# Side-chain swaps in an antibody Fv against a RinA family activator

The target was a RinA family phage transcriptional activator from Eubacteriales. Its site consisted of helical surfaces and adjoining loops.

Target sequence: MSKPRYDWWSYVKGMIRRYPELRRRYGALREGRLTADYSGMPRGGGDGRAVEGLAIRELPSTSQREYEAVRRAVETTEHYRNGQERLKVIELVLWKKTHNLQGAALQIPCHVDTAKVWHGDFIRLVASYYGLMDE

Starting Fv: VH: EVQLVQSGAEVKKPGESLKISCKGSGYTFTDYEIGWVRQMPGKGLEWMGDINPASSRTYYSEKFKVQVTISADKSISTAYLQWSSLKASDTAMYYCARWSPTSSEPIDYWGQGTLVTVSS VL: DIVMTQTPLSLSVTPGQPASISCRSSQSLQIPGLPIFLHWYLQKPGQSPQLLIYEADTRAEGVPDRFSGSGSGTDFTLKISRVEAEDVGVYYCMQSFTDPSTFGQGTKVEIK

This is the structural model for those sequences.
Amino acid sequence: MSKPRYDWWSYVKGMIRRYPELRRRYGALREGRLTADYSGMPRGGGDGRAVEGLAIRELPSTSQREYEAVRRAVETTEHYRNGQERLKVIELVLWKKTHNLQGAALQIPCHVDTAKVWHGDFIRLVASYYGLMDE
Amino acid sequence: EVQLVQSGAEVKKPGESLKISCKGSGYTFTDYEIGWVRQMPGKGLEWMGDINPASSRTYYSEKFKVQVTISADKSISTAYLQWSSLKASDTAMYYCARWSPTSSEPIDYWGQGTLVTVSS
Amino acid sequence: DIVMTQTPLSLSVTPGQPASISCRSSQSLQIPGLPIFLHWYLQKPGQSPQLLIYEADTRAEGVPDRFSGSGSGTDFTLKISRVEAEDVGVYYCMQSFTDPSTFGQGTKVEIK
């Protein structure tokens, strides 16, 4: 499978790698809304609208926009087929950096080509939520 | 060349158990998820659940998760759909289906179907 | 759950004439930069369903070019430019965007 050539690819990967720190910085505001609810997954709530409500008082900083883009991608991915496995690939390769794609595929388990698709899907999903994709 | 071959039609009574099978060939079985789809007589298609044969992970539609068990034996490239106690309302055609591992994940191949009839 | 609504539910077509089937989803099946999560299946009488169109507009291998798909967001259309006798059956749209995957009710196409 050939790799797409996007100018923002490395930037978005960097954004994803920073997500654990971004979540620590900005997640407390969102957790204040979610601690009254079951799990961290607002099923009936508009996640983007809830976050906008929390942040309406000031324009979001670049880091806050990055946090929101990755958070939305995580939420969307959790609802995809194999959502937990897709996120496990991201965890092993981008958040913890303990595995390359071949190693992550062994841990799931899945074929390495599947892991590559899931990895690329997540990067594009974050790019879309951040506003880097056309339309 | 890709084929999903299902076990034959079944006639059962309420309360009996049943396990139907779907054997995949012409591809690497563990690279693709297998799902089960129900079609009640004269009705449309309903997704029941899936299995990833490599990990044995299953996912069930909420409607079916306490009604059936999905399993697979990857050593013989076979997926299964199983009831512990059939009801007359389980009378239907059951298809196995292969999910494409592309980003959009369509169902790309279907088995021939297994007709299950449950009657007194 | 994403609700998929097909119209019409039944279609009676003179051979050689066009047919058009609409599918609407209760939420968008499209994110920019990703494929569209909408697929079309045909179940001919007495047969299993078969994939016709995936990702809204791409014909599956072996599908004649008289079948075409279009649409975006929540509104999708399957068109048959000239209906033939072998096109009789029930057409289903399906979304693969979220679990559970869901089908439309089906559109029965008959020759009159």

Binder residues carry HC (heavy chain) or LC (light chain), and unprefixed residues belong to the target. Numbering is sequential along each chain, not by an antibody scheme. The site included the stretch from H79 to R86, a loop bearing P109 and H111, and a helix presenting D121, L125 and S128. All structures and binding changes here were computed, and none was measured.

## LC G33N

LC G33, in CDR-L1, only grazed R124 and M133. With asparagine there, predicted binding was essentially unchanged, and the starting Fv remained the reference. LC N33 hydrogen-bonded to S128 and the D134 backbone and rested against M133. Such bonds may only repay the cost of displacing water.

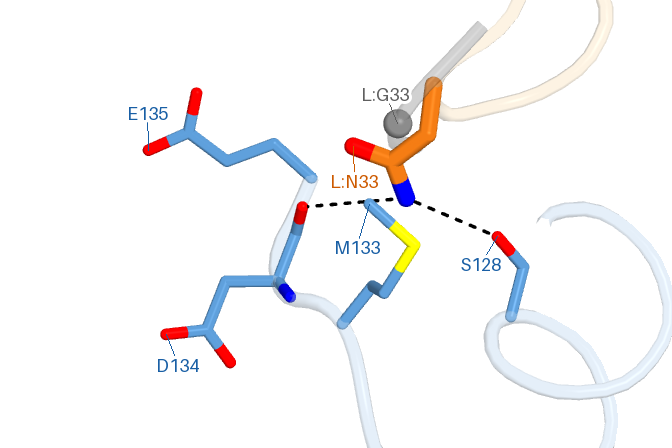
LC G33N near S128, M133 and D134, with the old side chain gray, the new one orange and target residues blue. Here and below, any dashes link polar atoms that lie close in one sampled model; the text goes by what most predictions agree on, which may be fewer bonds.

## HC S103H and LC P32W

HC S103, in CDR-H3, hydrogen-bonded to D121, while LC P32, in CDR-L1, touched E135 and bonded to S128 through its backbone. The variant was predicted to bind more weakly and was set aside. It gave no reliable pose. Either larger ring could have crowded the interface.

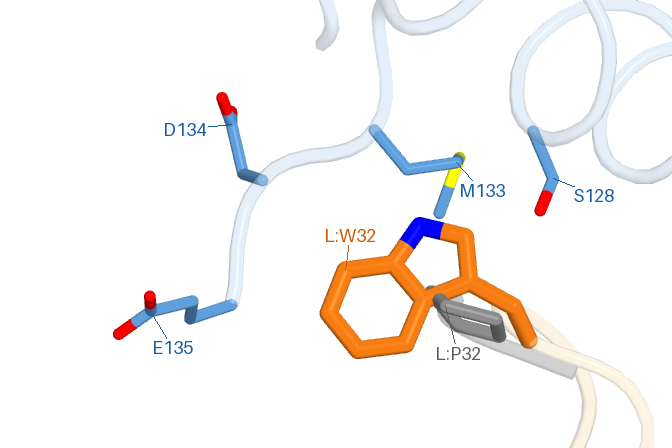
LC P32W with target S128, M133 and E135.

## LC D99Y

LC D99, in CDR-L3, lay against R81 and shared a backbone hydrogen bond with H79. The tyrosine variant was predicted to bind more tightly and became the reference. LC Y99 kept the R81 contact without the backbone bond. The aspartate had formed no salt bridge, so a larger, uncharged surface probably suited the arginine's flank better.

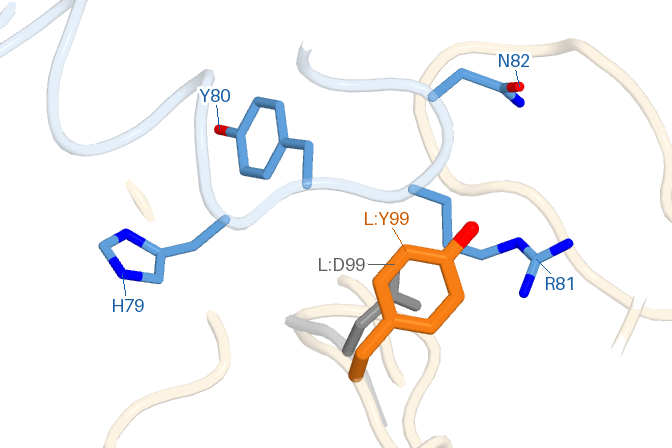
LC D99Y with target H79, Y80 and R81.

## HC S103I

This swap replaced the serine that bonded to D121 with a branched hydrophobic residue. The variant was predicted to bind much more weakly and was dropped. Its placement on the target was uncertain, but isoleucine adds bulk and has no hydroxyl to offer a carboxylate, and either could have mattered.

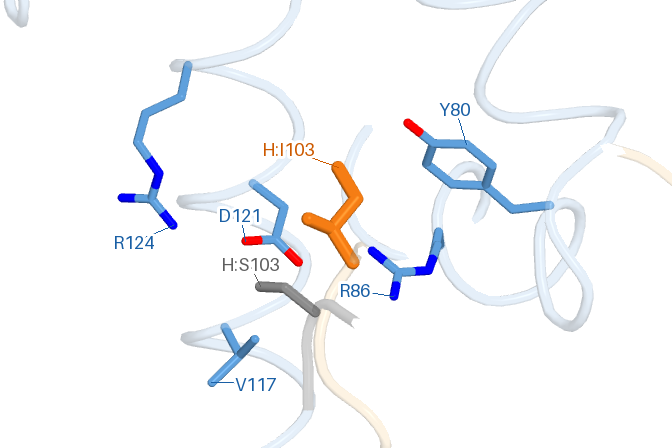
HC S103I with target R86, V117 and D121.

## HC R57Y and LC L34Y

HC R57, in CDR-H2, contacted Q84 and formed a salt bridge with E85. LC L34, in CDR-L1, sat against D121 and L125. With both changed to tyrosine, the Fv was predicted to bind far more weakly, and the reference stood. No dependable complex emerged. Lost charge pairing and crowding at the helix were both plausible causes.

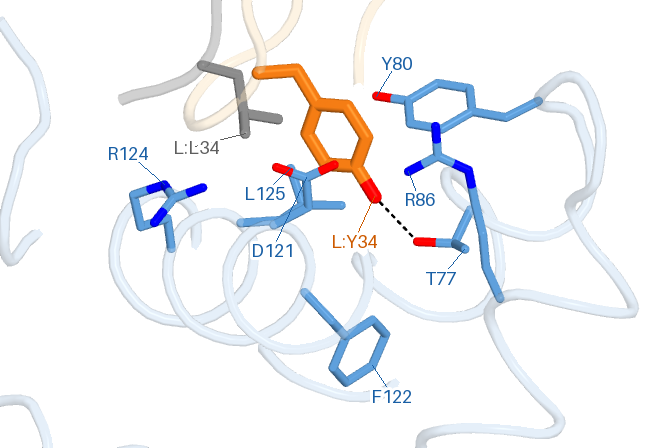
LC L34Y with target Y80, D121, R124 and L125.

## HC S103M

Flexible, unbranched methionine replaced the serine partner of D121. This variant was predicted to bind much more weakly and was not kept. It could not be placed with confidence. Its resemblance to the isoleucine result suggested that size or the missing hydroxyl mattered more than branching.

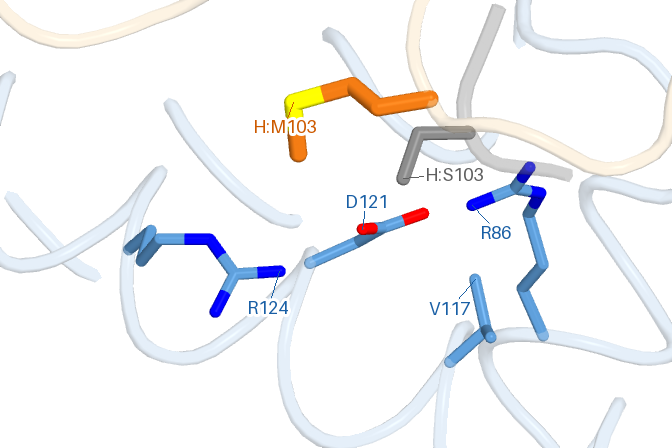
HC S103M with target V117, D121 and R124.

## HC E33N and HC Y59K

HC E33, in CDR-H1, made a salt bridge with R81 and a hydrogen bond to N82. HC Y59, in CDR-H2, just brushed Q84. The double variant was predicted to bind more tightly, and both swaps entered the reference.

HC N33 still bonded to N82 and lay against R81, whereas HC K59 had no lasting target contact. Hydrogen bonds appeared from HC N52 to E85, and from the backbones of HC P101 and HC T102 to W118 and R86, respectively. Meanwhile HC E105 lost its salt bridge to R81, and packing against H111 and E85 receded. The loops may have settled more favorably, but neither swap could be credited alone.

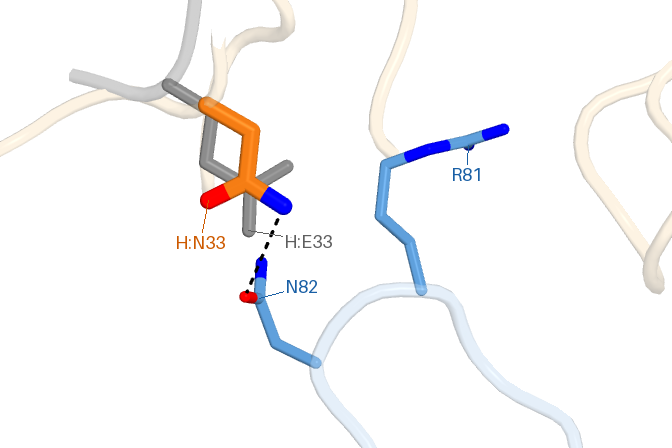
HC E33N with target R81 and N82.

## LC S101M

In the new reference, LC S101 of CDR-L3 hydrogen-bonded to R81. The methionine variant was predicted to bind far more weakly, so serine stayed. LC M101 touched R81 without bonding to it, and the neighboring changes just described were reversed. A small polar group probably helped position R81 in a way that nonpolar bulk could not.

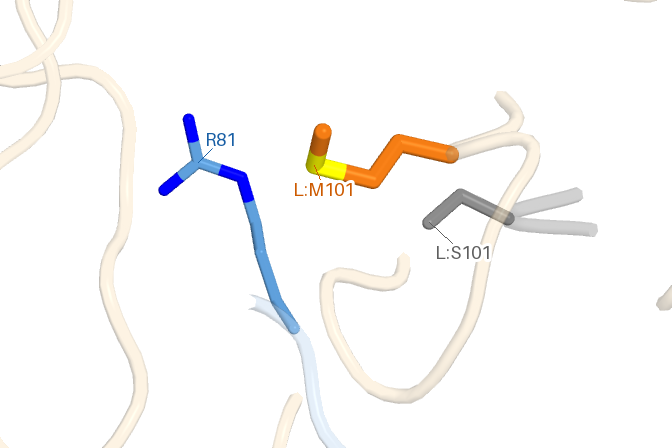
LC S101M with target R81.

## HC S103Q and LC T98Q

HC S103 bonded to D121 and, through its backbone, to R86. LC T98, in CDR-L3, scarcely reached H79. Carrying both glutamines, the Fv was predicted to bind much more weakly, and neither was retained. HC Q103 leaned on D121 but made neither hydrogen bond, and HC E105 lost its bond to N82. Added packing, from LC Q98 to H79 and LC I31 to Y129, apparently did not compensate.

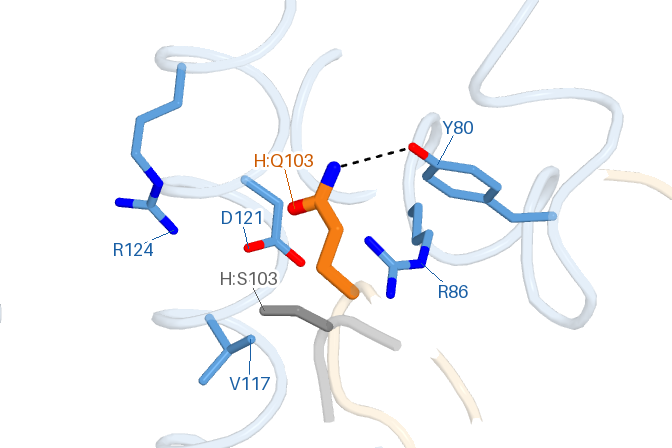
HC S103Q with target Y80, R86 and D121.

## HC D31I and HC S103N

HC D31, in CDR-H1, lightly touched C110 and H111, while HC S103 held its bonds to D121 and R86. The variant was predicted to bind far more weakly and was discarded. No trustworthy pose was available. Even a modest polar amide may not substitute for this serine, although HC D31I could have contributed.

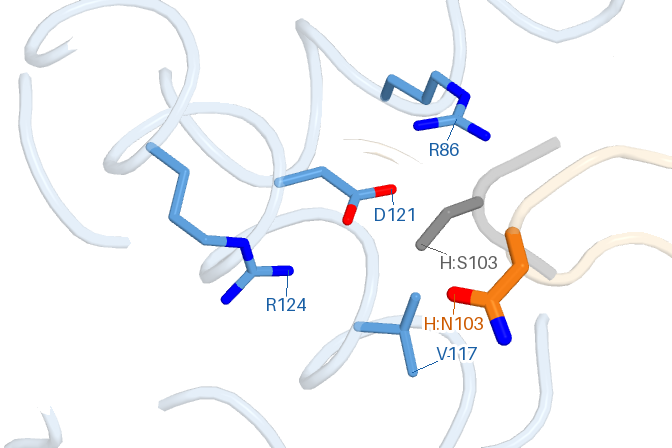
HC S103N with target R86, D121 and R124.

## LC F37R

LC F37, in CDR-L1, rested against Y80. With arginine in its place, the Fv was predicted to bind more tightly and became the reference. LC R37 kept the Y80 contact but brought a positive charge close to R86.

Packing by HC D31 on H111 and HC R57 on E85 returned, as did the backbone bond between LC Y99 and H79. The hydrogen bonds gained earlier by HC N52, HC P101 and HC T102 disappeared. These mixed changes did not clearly explain the gain.

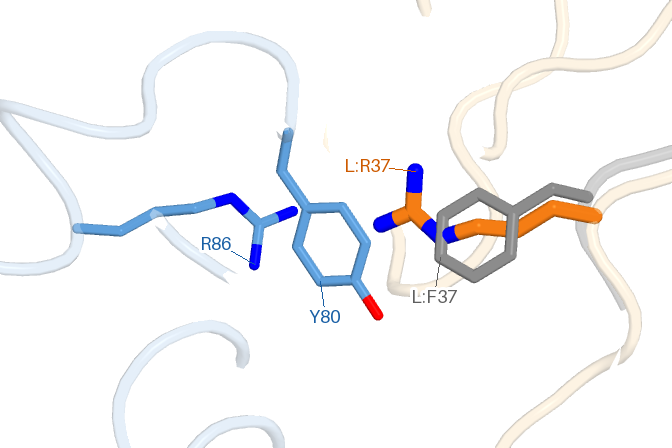
LC F37R with target Y80 and R86.

## HC E105T and LC L34V

HC E105, in CDR-H3, lay along R81 and formed a salt bridge with R86. LC L34 covered D121, R124 and L125. Shortening both gave a variant predicted to bind much more weakly, which was dropped. HC T105 hardly reached R81, and LC V34 only skimmed Y80 and L125. HC N33 and HC D50 also lost packing against R81, and HC N52 lost its bond to N82. Reduced reach, lost charge or both were likely responsible.

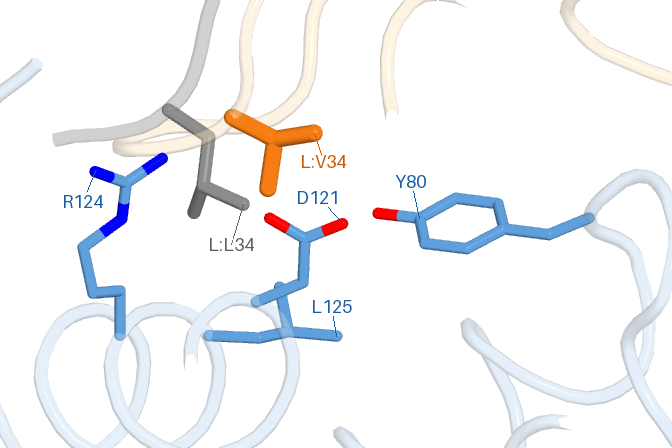
LC L34V with target Y80, D121, R124 and L125.

## HC K59Y

HC K59, which had no stable target partner, was returned to tyrosine. The variant was predicted to bind about as tightly as the reference, so lysine remained. HC Y59 contacted N82, and both it and HC N52 hydrogen-bonded to E85. This tolerance hinted that HC E33N had driven the earlier paired gain, though the background had since changed.

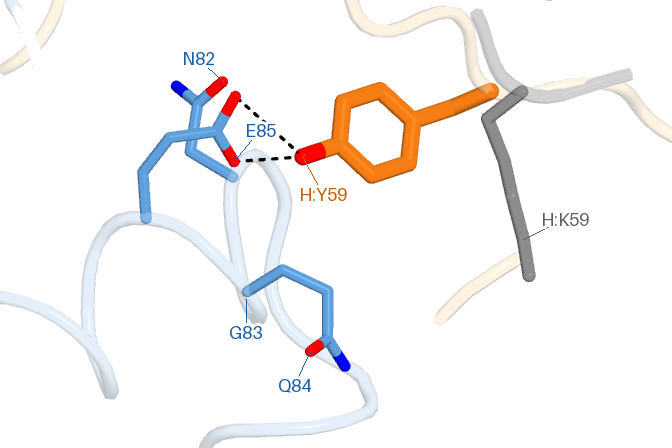
HC K59Y with target N82, Q84 and E85.

## HC T102R and LC R37Q

HC T102, in CDR-H3, made glancing contact with R86 and V117, and LC R37 lay against Y80 near R86. The variant was predicted to bind far more weakly, leaving the reference unchanged. HC R102 remained marginal, and LC Q37 nearly lost Y80.

HC E105 gained bonds to R81 and N82, and LC L34 reached Y80, but HC N33, HC D50 and HC N52 lost contacts with R81 or N82. Poorer packing at LC 37 or the new charge at HC 102, near R86, might explain the decline.

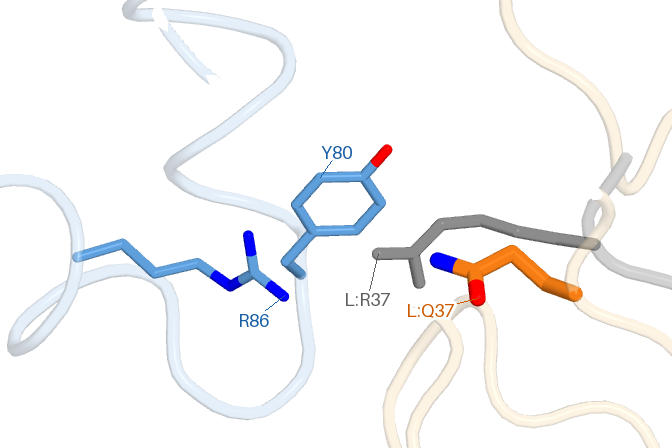
LC R37Q with target Y80 and R86.

## HC E105D and LC Y99L

HC E105 touched R81 and paired with R86, while LC Y99 contacted Y80 and R81 and bonded to the H79 backbone. The variant was predicted to bind more tightly, and both swaps were kept. The shorter HC D105 formed its salt bridge with R81 instead, LC L99 preserved the tyrosine's contacts, and HC S55 gained packing against E85. Better charge pairing with R81 was a plausible reason, though the swaps were not tested separately.

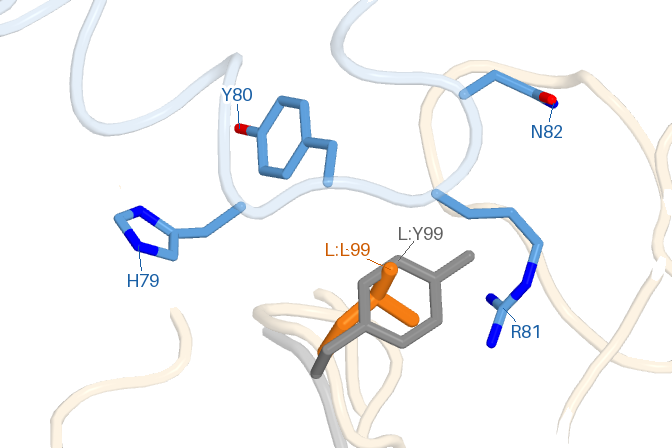
LC Y99L with target H79, Y80 and R81.

## The resulting Fv

That last variant was the best overall and was predicted to bind far more tightly than the start. Its net changes were HC E33N, HC Y59K, HC E105D, LC F37R and LC D99L, and its interface was modelled with confidence.

Final Fv: VH: EVQLVQSGAEVKKPGESLKISCKGSGYTFTDYNIGWVRQMPGKGLEWMGDINPASSRTKYSEKFKVQVTISADKSISTAYLQWSSLKASDTAMYYCARWSPTSSDPIDYWGQGTLVTVSS VL: DIVMTQTPLSLSVTPGQPASISCRSSQSLQIPGLPIRLHWYLQKPGQSPQLLIYEADTRAEGVPDRFSGSGSGTDFTLKISRVEAEDVGVYYCMQSFTLPSTFGQGTKVEIK

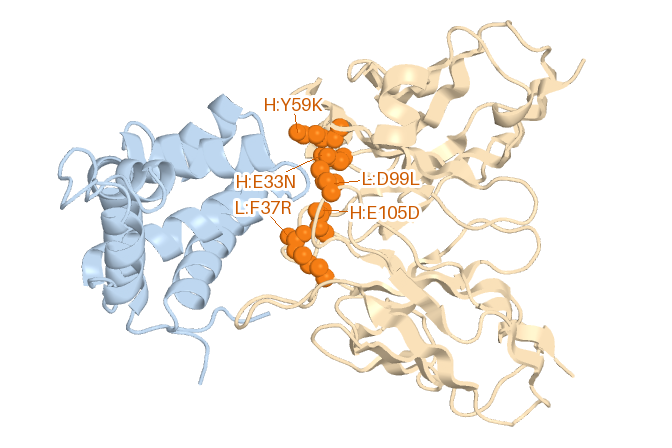
The whole final complex, with the target pale blue, the binder pale orange and side chains that differ from the start as orange spheres.

## What this target wants

The predictions favored surrounding R81 with mixed chemistry: acids at HC 50 and HC 105, a small hydroxyl at LC 101, and packing from HC W99 and an uncharged leucine or tyrosine at LC 99. Nearby, asparagines at HC 33 and HC 52 bonded to N82, and HC R57 paired with E85.

Along the helix, the favored arrangement was serine at HC 103 for D121, with LC I31 and LC L34 against L125. At LC 37, arginine was preferred to phenylalanine beside Y80, despite neighboring R86.

The predictions argued most clearly against enlarging HC S103 or LC S101. Paired swaps also cautioned, less directly, against resizing LC L34 or removing the charge at HC 57, HC 105 or LC 37. Extra hydrogen bonds from LC 33 or HC 59 brought no predicted benefit.